# Editing a nanobody against a Chloroflexota GST-domain protein

The target is a GST N-terminal domain-containing protein from Chloroflexota, possibly just one domain of it.

Target sequence: MADLILYTLRTCPTCERARRDLAAEGVHFEERVIDDNAQWFEEASRLALTVPILVRGDSVEVGWKGEIG

Starting nanobody: EVQLLESGGGEVQPGGSLRLSCAASGFTSDYSLDSWYRQAPGKQREWVSTIMPNGYPLYAESVKGRFTISRDNAKNTLYLQMSSLRAEDTAVYYCAKRVAVRVSRTGPEQVLYWGQGTLVTVKP

Predicted starting complex, target first:
Amino acid sequence: MADLILYTLRTCPTCERARRDLAAEGVHFEERVIDDNAQWFEEASRLALTVPILVRGDSVEVGWKGEIG
Amino acid sequence: EVQLLESGGGEVQPGGSLRLSCAASGFTSDYSLDSWYRQAPGKQREWVSTIMPNGYPLYAESVKGRFTISRDNAKNTLYLQMSSLRAEDTAVYYCAKRVAVRVSRTGPEQVLYWGQGTLVTVKP
Repeated sequence: MADLILYTLRTCPTCERARRDLAAEGVHFEERVIDDNAQWFEEASRLALTVPILVRGDSVEVGWKGEIG
Repeated sequence: EVQLLESGGGEVQPGGSLRLSCAASGFTSDYSLDSWYRQAPGKQREWVSTIMPNGYPLYAESVKGRFTISRDNAKNTLYLQMSSLRAEDTAVYYCAKRVAVRVSRTGPEQVLYWGQGTLVTVKP
């Protein structure tokens, strides 16, 4: 199964819901909390203006179940 | 047409404070990532701070607790309050605005605009 990268902020209710839903479905993912990591912020900022951001290979999803932030 | 203009740079002693401003004009939306970057002589430009569209601030580890980013949407002005300045903070400081132009399969397509820069010198 391809790895999923999840970009989040520490204070982000939608990110919390995404994290919980993914864990409940048994989906393995690498979380990148952009608050304290300049490289992860730079990566995320090129993809979207808000979080959560989910990356699978070349596919990018912004938001979770129609919500952001 | 679009323009970003920094001001507020200058010379300061170690431990001192400065407030940088970045006036934005010609933009049609305030839904953006507004950032400060800096570049010391002979070094690569480095990210300093960003304020997210919803107002959430982010800081590089090297400036946390010393710098505060803020934005006044009514004045279209981005600020960086710098305190406890150190020699390593000496750099040209640039504001940048990243705006969405359209949405694609890989996320929103974005344009990044840069200001001209303002010099901050922290004397040894």

The site spans helical target residues, including Asp35, Phe41, Glu42 and Ser45, and loops carrying Leu9, Thr11, Ala48 and Leu49. Numbering is sequential along each chain, without an antibody scheme.

All structures and binding outcomes here are computed predictions, not measurements. Each trial edits the template, meaning the best nanobody so far, and is judged against it.

## Trial 1: Phenylalanine in place of Leu33, leucine in place of Arg105, valine in place of Pro108

Leu33, in CDR1, rests against target Ser45 and Leu49. In CDR3, Arg105 grazes target Val60 and Pro108 meets target Ala48.

Predicted affinity falls sharply, and no reliable binding arrangement emerges. The phenyl ring may crowd the site, but the three effects cannot be separated.

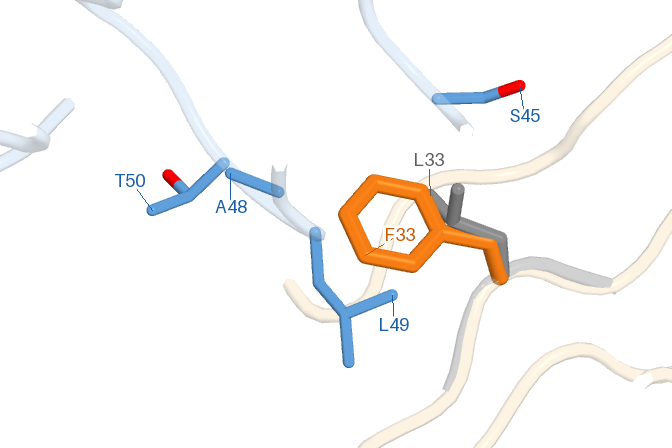
Phenylalanine (orange) in place of Leu33 (gray), overlaid on the template's pose, with target Ser45 and Leu49 (blue). Dashes in these pictures mark polar contacts in a single prediction; some don't hold up in repeat predictions, and the text doesn't count them.

## Trial 2: Tyrosine in place of Ser35, asparagine in place of Leu58, glycine in place of Arg98

The nanobody's Ser35 has no steady partner, while Leu58 lies against target Leu9, Asp35 and Phe41. Arg98 touches target Ser45 and Leu49, near the similarly charged Arg46.

These edits are predicted to destabilize the complex greatly, leaving its geometry uncertain. Lost packing at positions 58 and 98 could contribute.

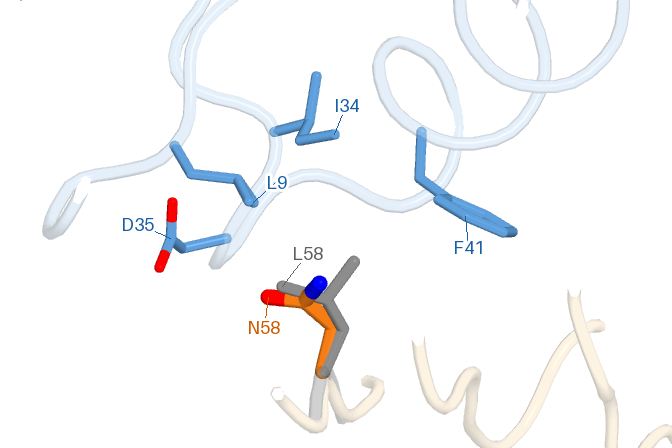
Asparagine in place of Leu58, overlaid beside target Leu9, Asp35 and Phe41.

## Trial 3: Leucine in place of Tyr31 and Met52, isoleucine in place of Pro108

Tyr31 leans on target Leu49, Met52 brushes target Leu49 and Thr50, and Pro108 contacts target Ala48.

By the model, this variant is far less likely to bind, and its placement is unclear. All three replacements are hydrophobic, suggesting that greasiness alone is insufficient here.

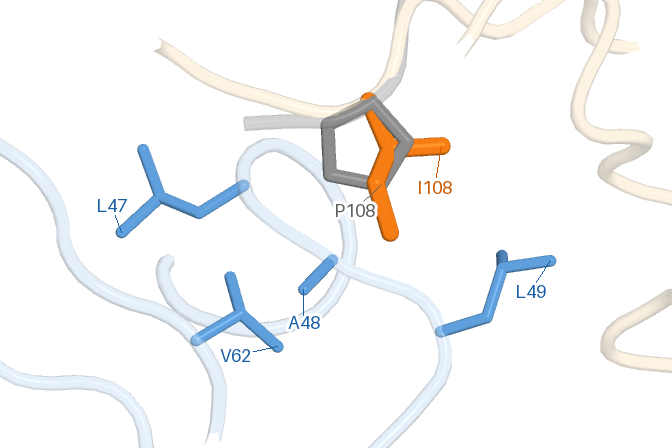
Isoleucine in place of Pro108, overlaid beside target Leu47, Ala48 and Leu49.

## Trial 4: Histidine in place of Leu58

Leu58, in CDR2, sits among target Leu9, Asp35 and Phe41.

This single edit is predicted to be strongly deleterious, with no dependable pose. A flat, polar ring probably fits poorly where leucine's aliphatic branches meet two hydrophobic side chains.

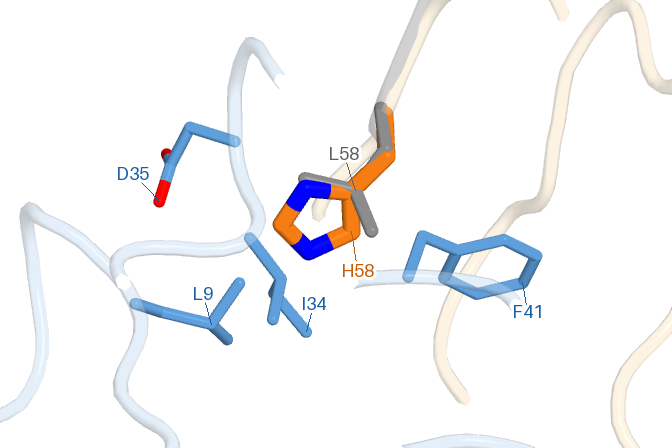
Histidine in place of Leu58, overlaid beside target Leu9, Asp35 and Phe41.

## Trial 5: Leucine in place of Ala100

Ala100, in CDR3, only just reaches target Leu49.

The edit is predicted to be roughly neutral and is not kept. Leucine also merely skims that residue, so its extra carbons apparently bury little surface.

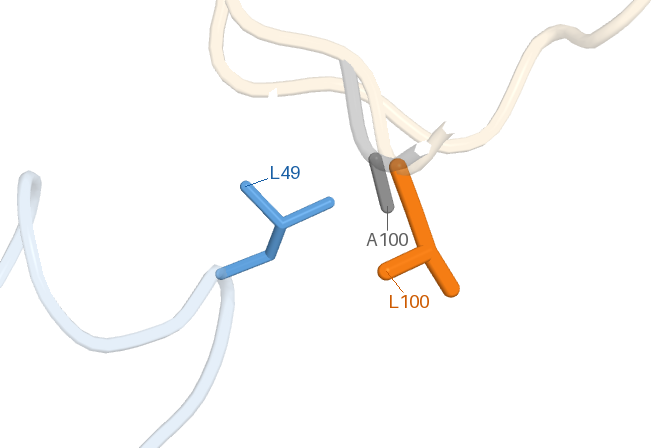
Leucine in place of Ala100, with target Leu49.

## Trial 6: Glycine in place of Asn54, leucine in place of Ala100, proline in place of Gln110

Asn54 makes no lasting contact, Ala100 grazes target Leu49, and Gln110 hydrogen-bonds to the backbone of target Ser45.

Predicted affinity rises greatly, and all three edits enter the template. Pro110 lies along target Arg46, Leu47, Ala48 and Leu49, and Leu100 now presses on that same Leu49. Gly54 has no steady partner. Arg98 gains a hydrogen bond to target Ser45, while Pro108 leaves target Ala48.

Proline restricts the backbone and may shape CDR3 to fit this stretch, although this trial alone cannot assign credit.

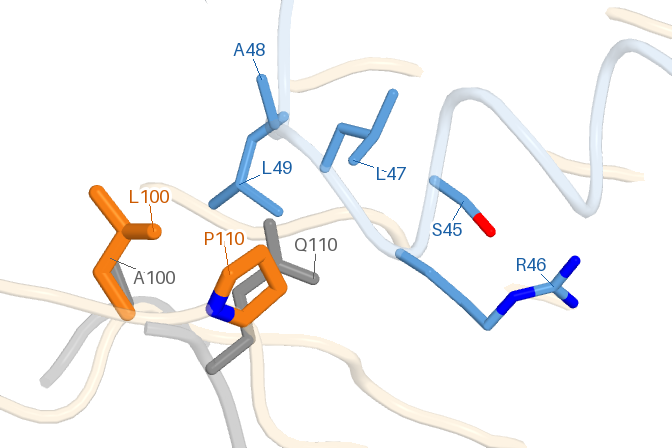
Proline in place of Gln110 and leucine in place of Ala100, with target Ser45 through Leu49.

## Trial 7: Glutamine in place of Pro110

Pro110 covers target Arg46 through Leu49.

Reverting it is predicted to destabilize the complex severely, so proline stays. Glutamine only brushes this stretch, Tyr37 loses its packing against target Glu42, and Arg98 loses a hydrogen bond to target Ser45. This isolates proline's importance and suggests that it helps seat other interface residues.

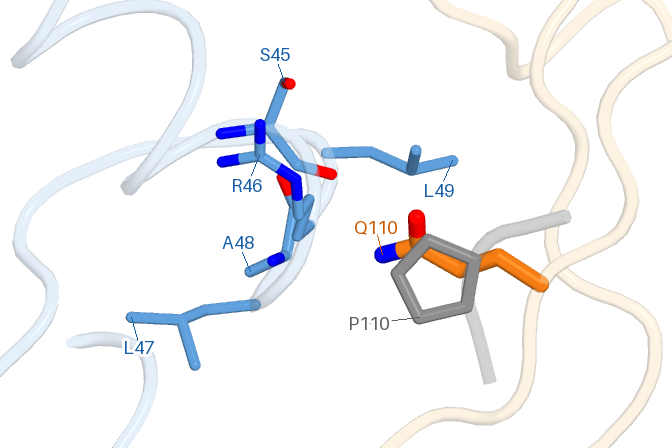
Glutamine in place of Pro110, with target Ser45 through Leu49.

## Trial 8: Glutamate in place of Pro108

In the current template, Pro108 has no persistent target contact.

The edit is predicted to be beneficial and is carried forward. Glutamate has no steady partner either, so the contacts do not explain the gain.

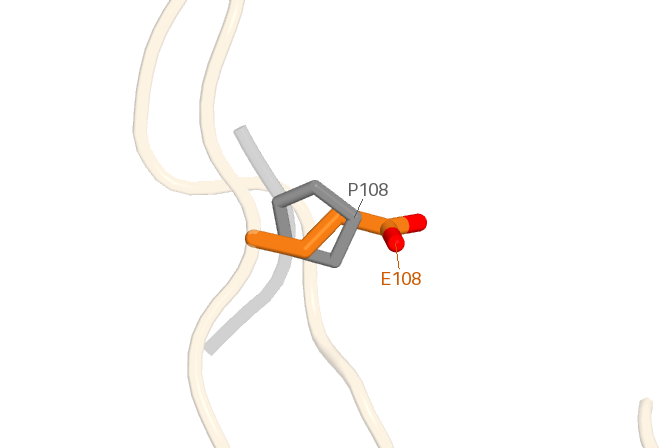
Glutamate in place of Pro108, with no target residue close enough to draw.

## Trial 9: Tryptophan in place of Leu100

Leu100 rests against target Leu49.

Predicted affinity falls steeply, and the model cannot place the nanobody reliably. Alanine and leucine can both be accommodated here, so the indole ring may simply be too large.

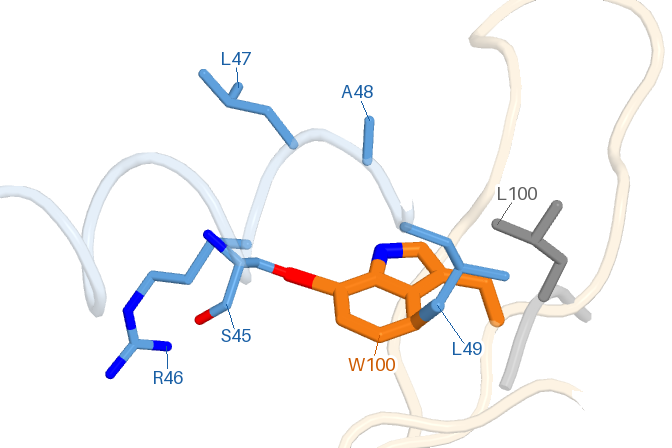
Tryptophan in place of Leu100, with target Ser45 through Leu49.

## Trial 10: Alanine in place of Leu100 and Leu112, glutamine in place of Pro110

Leu100 and Pro110 together cover target Arg46 through Leu49, while Leu112 makes no regular contact.

Binding becomes much less likely, by the model, and no clear pose emerges. Losing proline could suffice, given trial 7, so little can be inferred about either alanine.

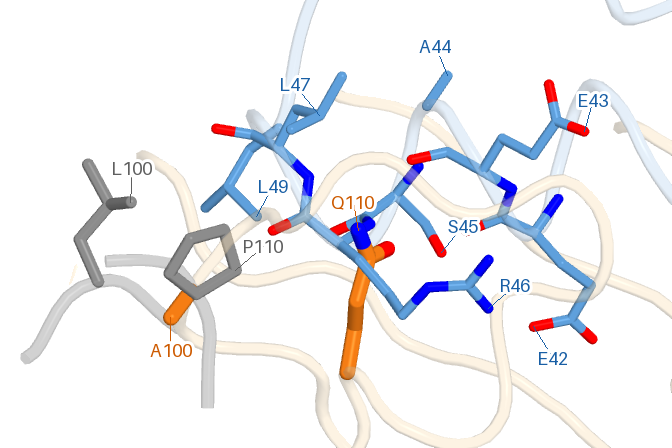
Glutamine in place of Pro110 and alanine in place of Leu100, overlaid beside target Ser45, Arg46 and Leu49.

## Trial 11: Tyrosine in place of Arg98

Arg98 hydrogen-bonds to both the backbone and side chain of target Ser45, and lies against that residue and Leu49.

The predicted effect is strongly deleterious. Tyrosine keeps the packing but neither hydrogen bond. Leu33 also loses target Ser45, and Tyr37 loses target Glu42. Arginine's flexible reach and multiple hydrogen-bond donors probably hold this region together.

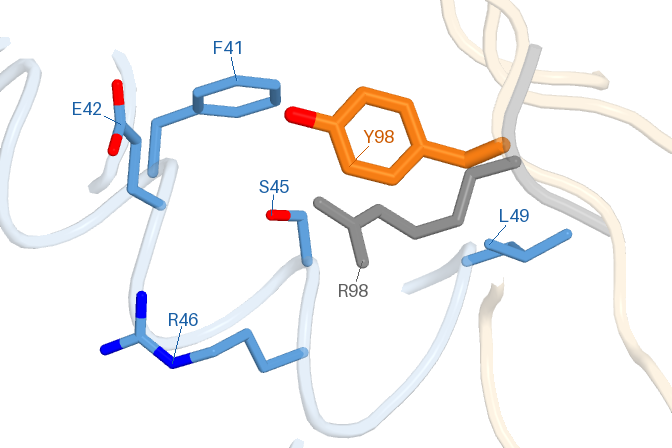
Tyrosine in place of Arg98, with target Glu42, Ser45 and Leu49.

## Trial 12: Glycine in place of Ser32, lysine in place of Tyr56, tyrosine in place of Arg98

Ser32 skims target Leu49. Tyr56 contacts target Leu9, Thr11 and Asp35, hydrogen-bonding to the last, and Arg98 bonds to target Ser45.

A large fall in predicted affinity follows, without a trustworthy pose. Tyr98 is damaging alone, and the other edits may add to that.

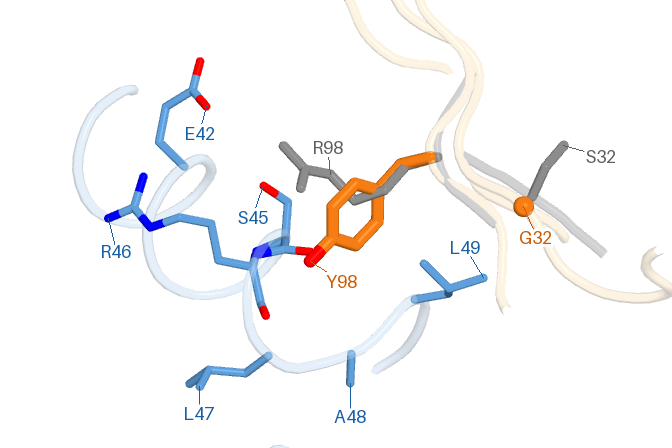
Tyrosine in place of Arg98 and glycine in place of Ser32, overlaid beside target Ser45 and Leu49.

## Trial 13: Arginine in place of Met52, alanine in place of Leu100, serine in place of Arg105

Met52 lightly touches target Leu9, Leu49 and Thr50. Leu100 meets target Leu49, and Arg105 has no steady partner.

Together the edits are predicted to destabilize the complex markedly. Arg52 settles against target Leu9 and Ala100 still meets target Leu49, but Tyr56 loses its packing on target Asp35. A charge beside a hydrophobic patch may be costly, though no edit is isolated.

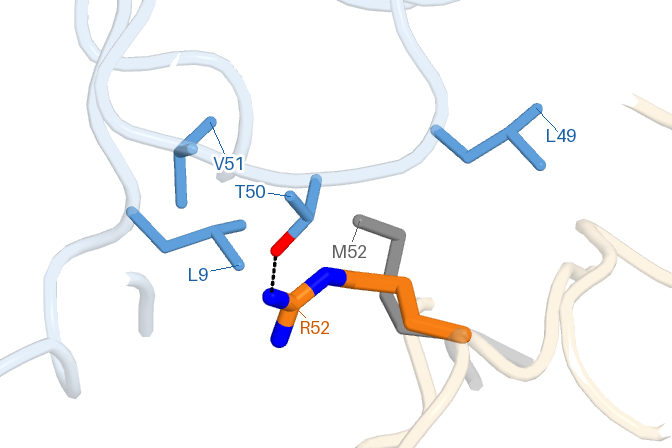
Arginine in place of Met52, with target Leu9, Leu49 and Thr50.

## Trial 14: Glycine in place of Ser35, glutamine in place of Pro53, lysine in place of Tyr56

The nanobody's Ser35 and Pro53 graze target Phe41 and Leu49, respectively. Tyr56 spans target Leu9, Thr11 and Asp35.

The model finds this variant far less likely to bind and leaves its orientation unresolved. Lysine could in principle pair with aspartate, but probably cannot replace the ring's packing. The other edits may loosen the backbone.

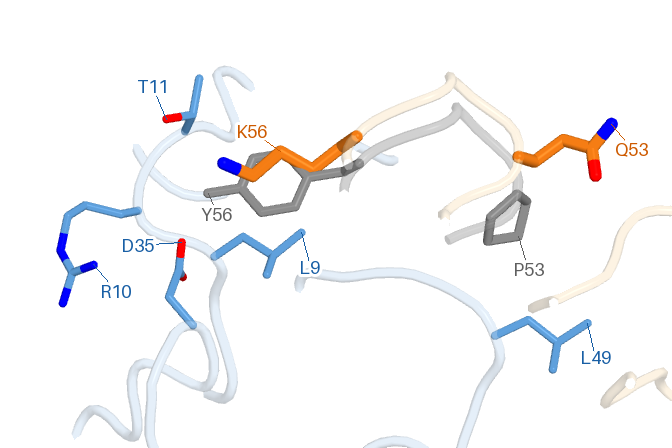
Lysine in place of Tyr56 and glutamine in place of Pro53, with target Leu9, Thr11, Asp35 and Leu49.

## Trial 15: Alanine in place of Tyr56

Tyr56 provides both a broad surface against target Leu9 and Thr11 and a hydrogen bond to target Asp35.

Predicted affinity falls a long way. Alanine makes no steady contact and the nanobody shifts, suggesting that tyrosine anchors this side of the interface.

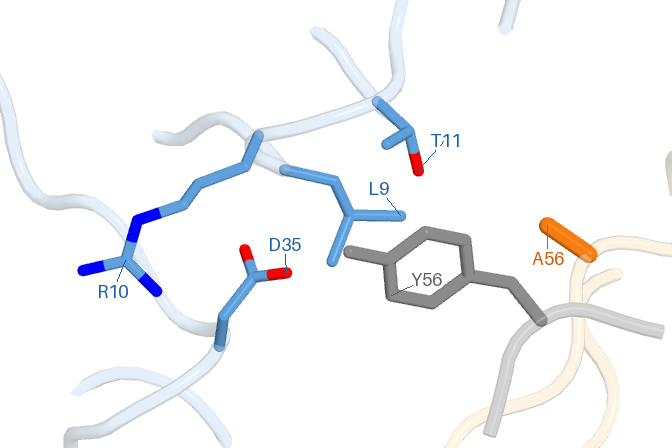
Alanine in place of Tyr56, with target Leu9, Thr11 and Asp35.

## Trial 16: Valine in place of Thr50, phenylalanine in place of Leu58, glycine in place of Arg98

The nanobody's Thr50 touches target Phe41, Leu58 nestles among target Leu9, Ile34, Asp35 and Phe41, and Arg98 bonds to target Ser45.

This combination is predicted to be highly deleterious and yields no convincing pose. Glycine cannot supply arginine's side-chain bonds, and phenylalanine may overfill leucine's space.

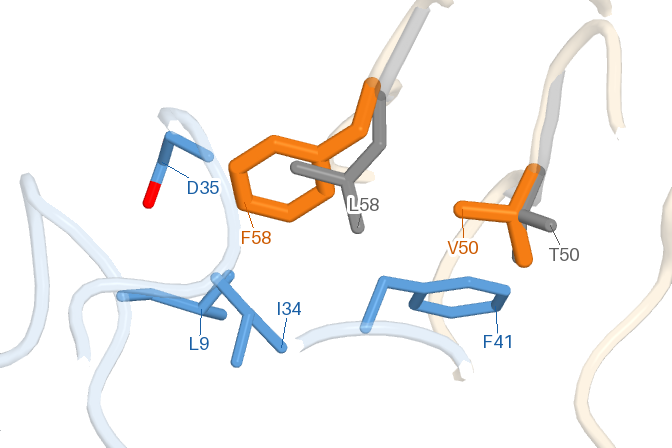
Phenylalanine in place of Leu58 and valine in place of Thr50, overlaid beside target Leu9, Ile34 and Phe41.

## Trial 17: Valine in place of Tyr31, tryptophan in place of Thr50, isoleucine in place of Val99

Tyr31 rests on target Leu49, which Val99 just reaches. The nanobody's Thr50 abuts target Phe41.

The complex is predicted to be greatly destabilized, with no settled arrangement. Tryptophan may be too bulky for threonine's space, though shortening Tyr31 could also matter.

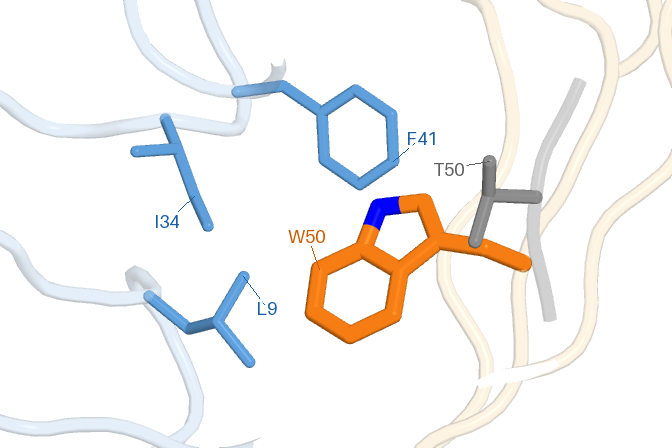
Tryptophan in place of Thr50, with target Leu9, Ile34 and Phe41.

## The resulting design and what the target wants

The best design comes from trial 8: EVQLLESGGGEVQPGGSLRLSCAASGFTSDYSLDSWYRQAPGKQREWVSTIMPGGYPLYAESVKGRFTISRDNAKNTLYLQMSSLRAEDTAVYYCAKRVLVRVSRTGEEPVLYWGQGTLVTVKP

It carries Gly54, Leu100, Glu108 and Pro110. Its predicted affinity is far above the starting nanobody's, and its interface is modelled with moderate confidence.

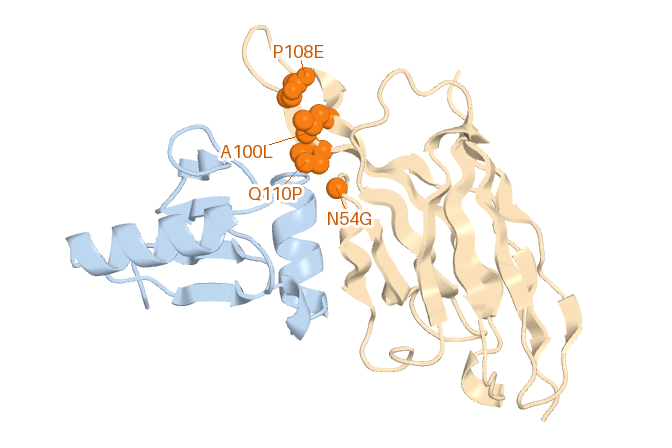
The final complex, with the target pale blue, the nanobody pale orange and the changed side chains as orange spheres.

Along target Ser45 through Leu49, the predictions favor a rigid proline at binder position 110, a hydrogen-bonding arginine at 98 and a modest aliphatic side chain at 100. Around target Leu9, Asp35 and Phe41, they favor tyrosine's ring and hydroxyl at binder position 56 and a hydrophobic leucine at 58. Glutamate is preferred to proline at 108, for unclear reasons.

The binder's Tyr31, Leu33, Tyr37, Trp47 and Thr50 complete the interface, although none is tested alone. The predictions argue most directly against histidine at 58, alanine at 56, tyrosine at 98, tryptophan at 100 and glutamine at 110. Overall, they favor close packing that preserves the hydrogen bonds to target Asp35, Glu42 and Ser45 without adding aromatic bulk.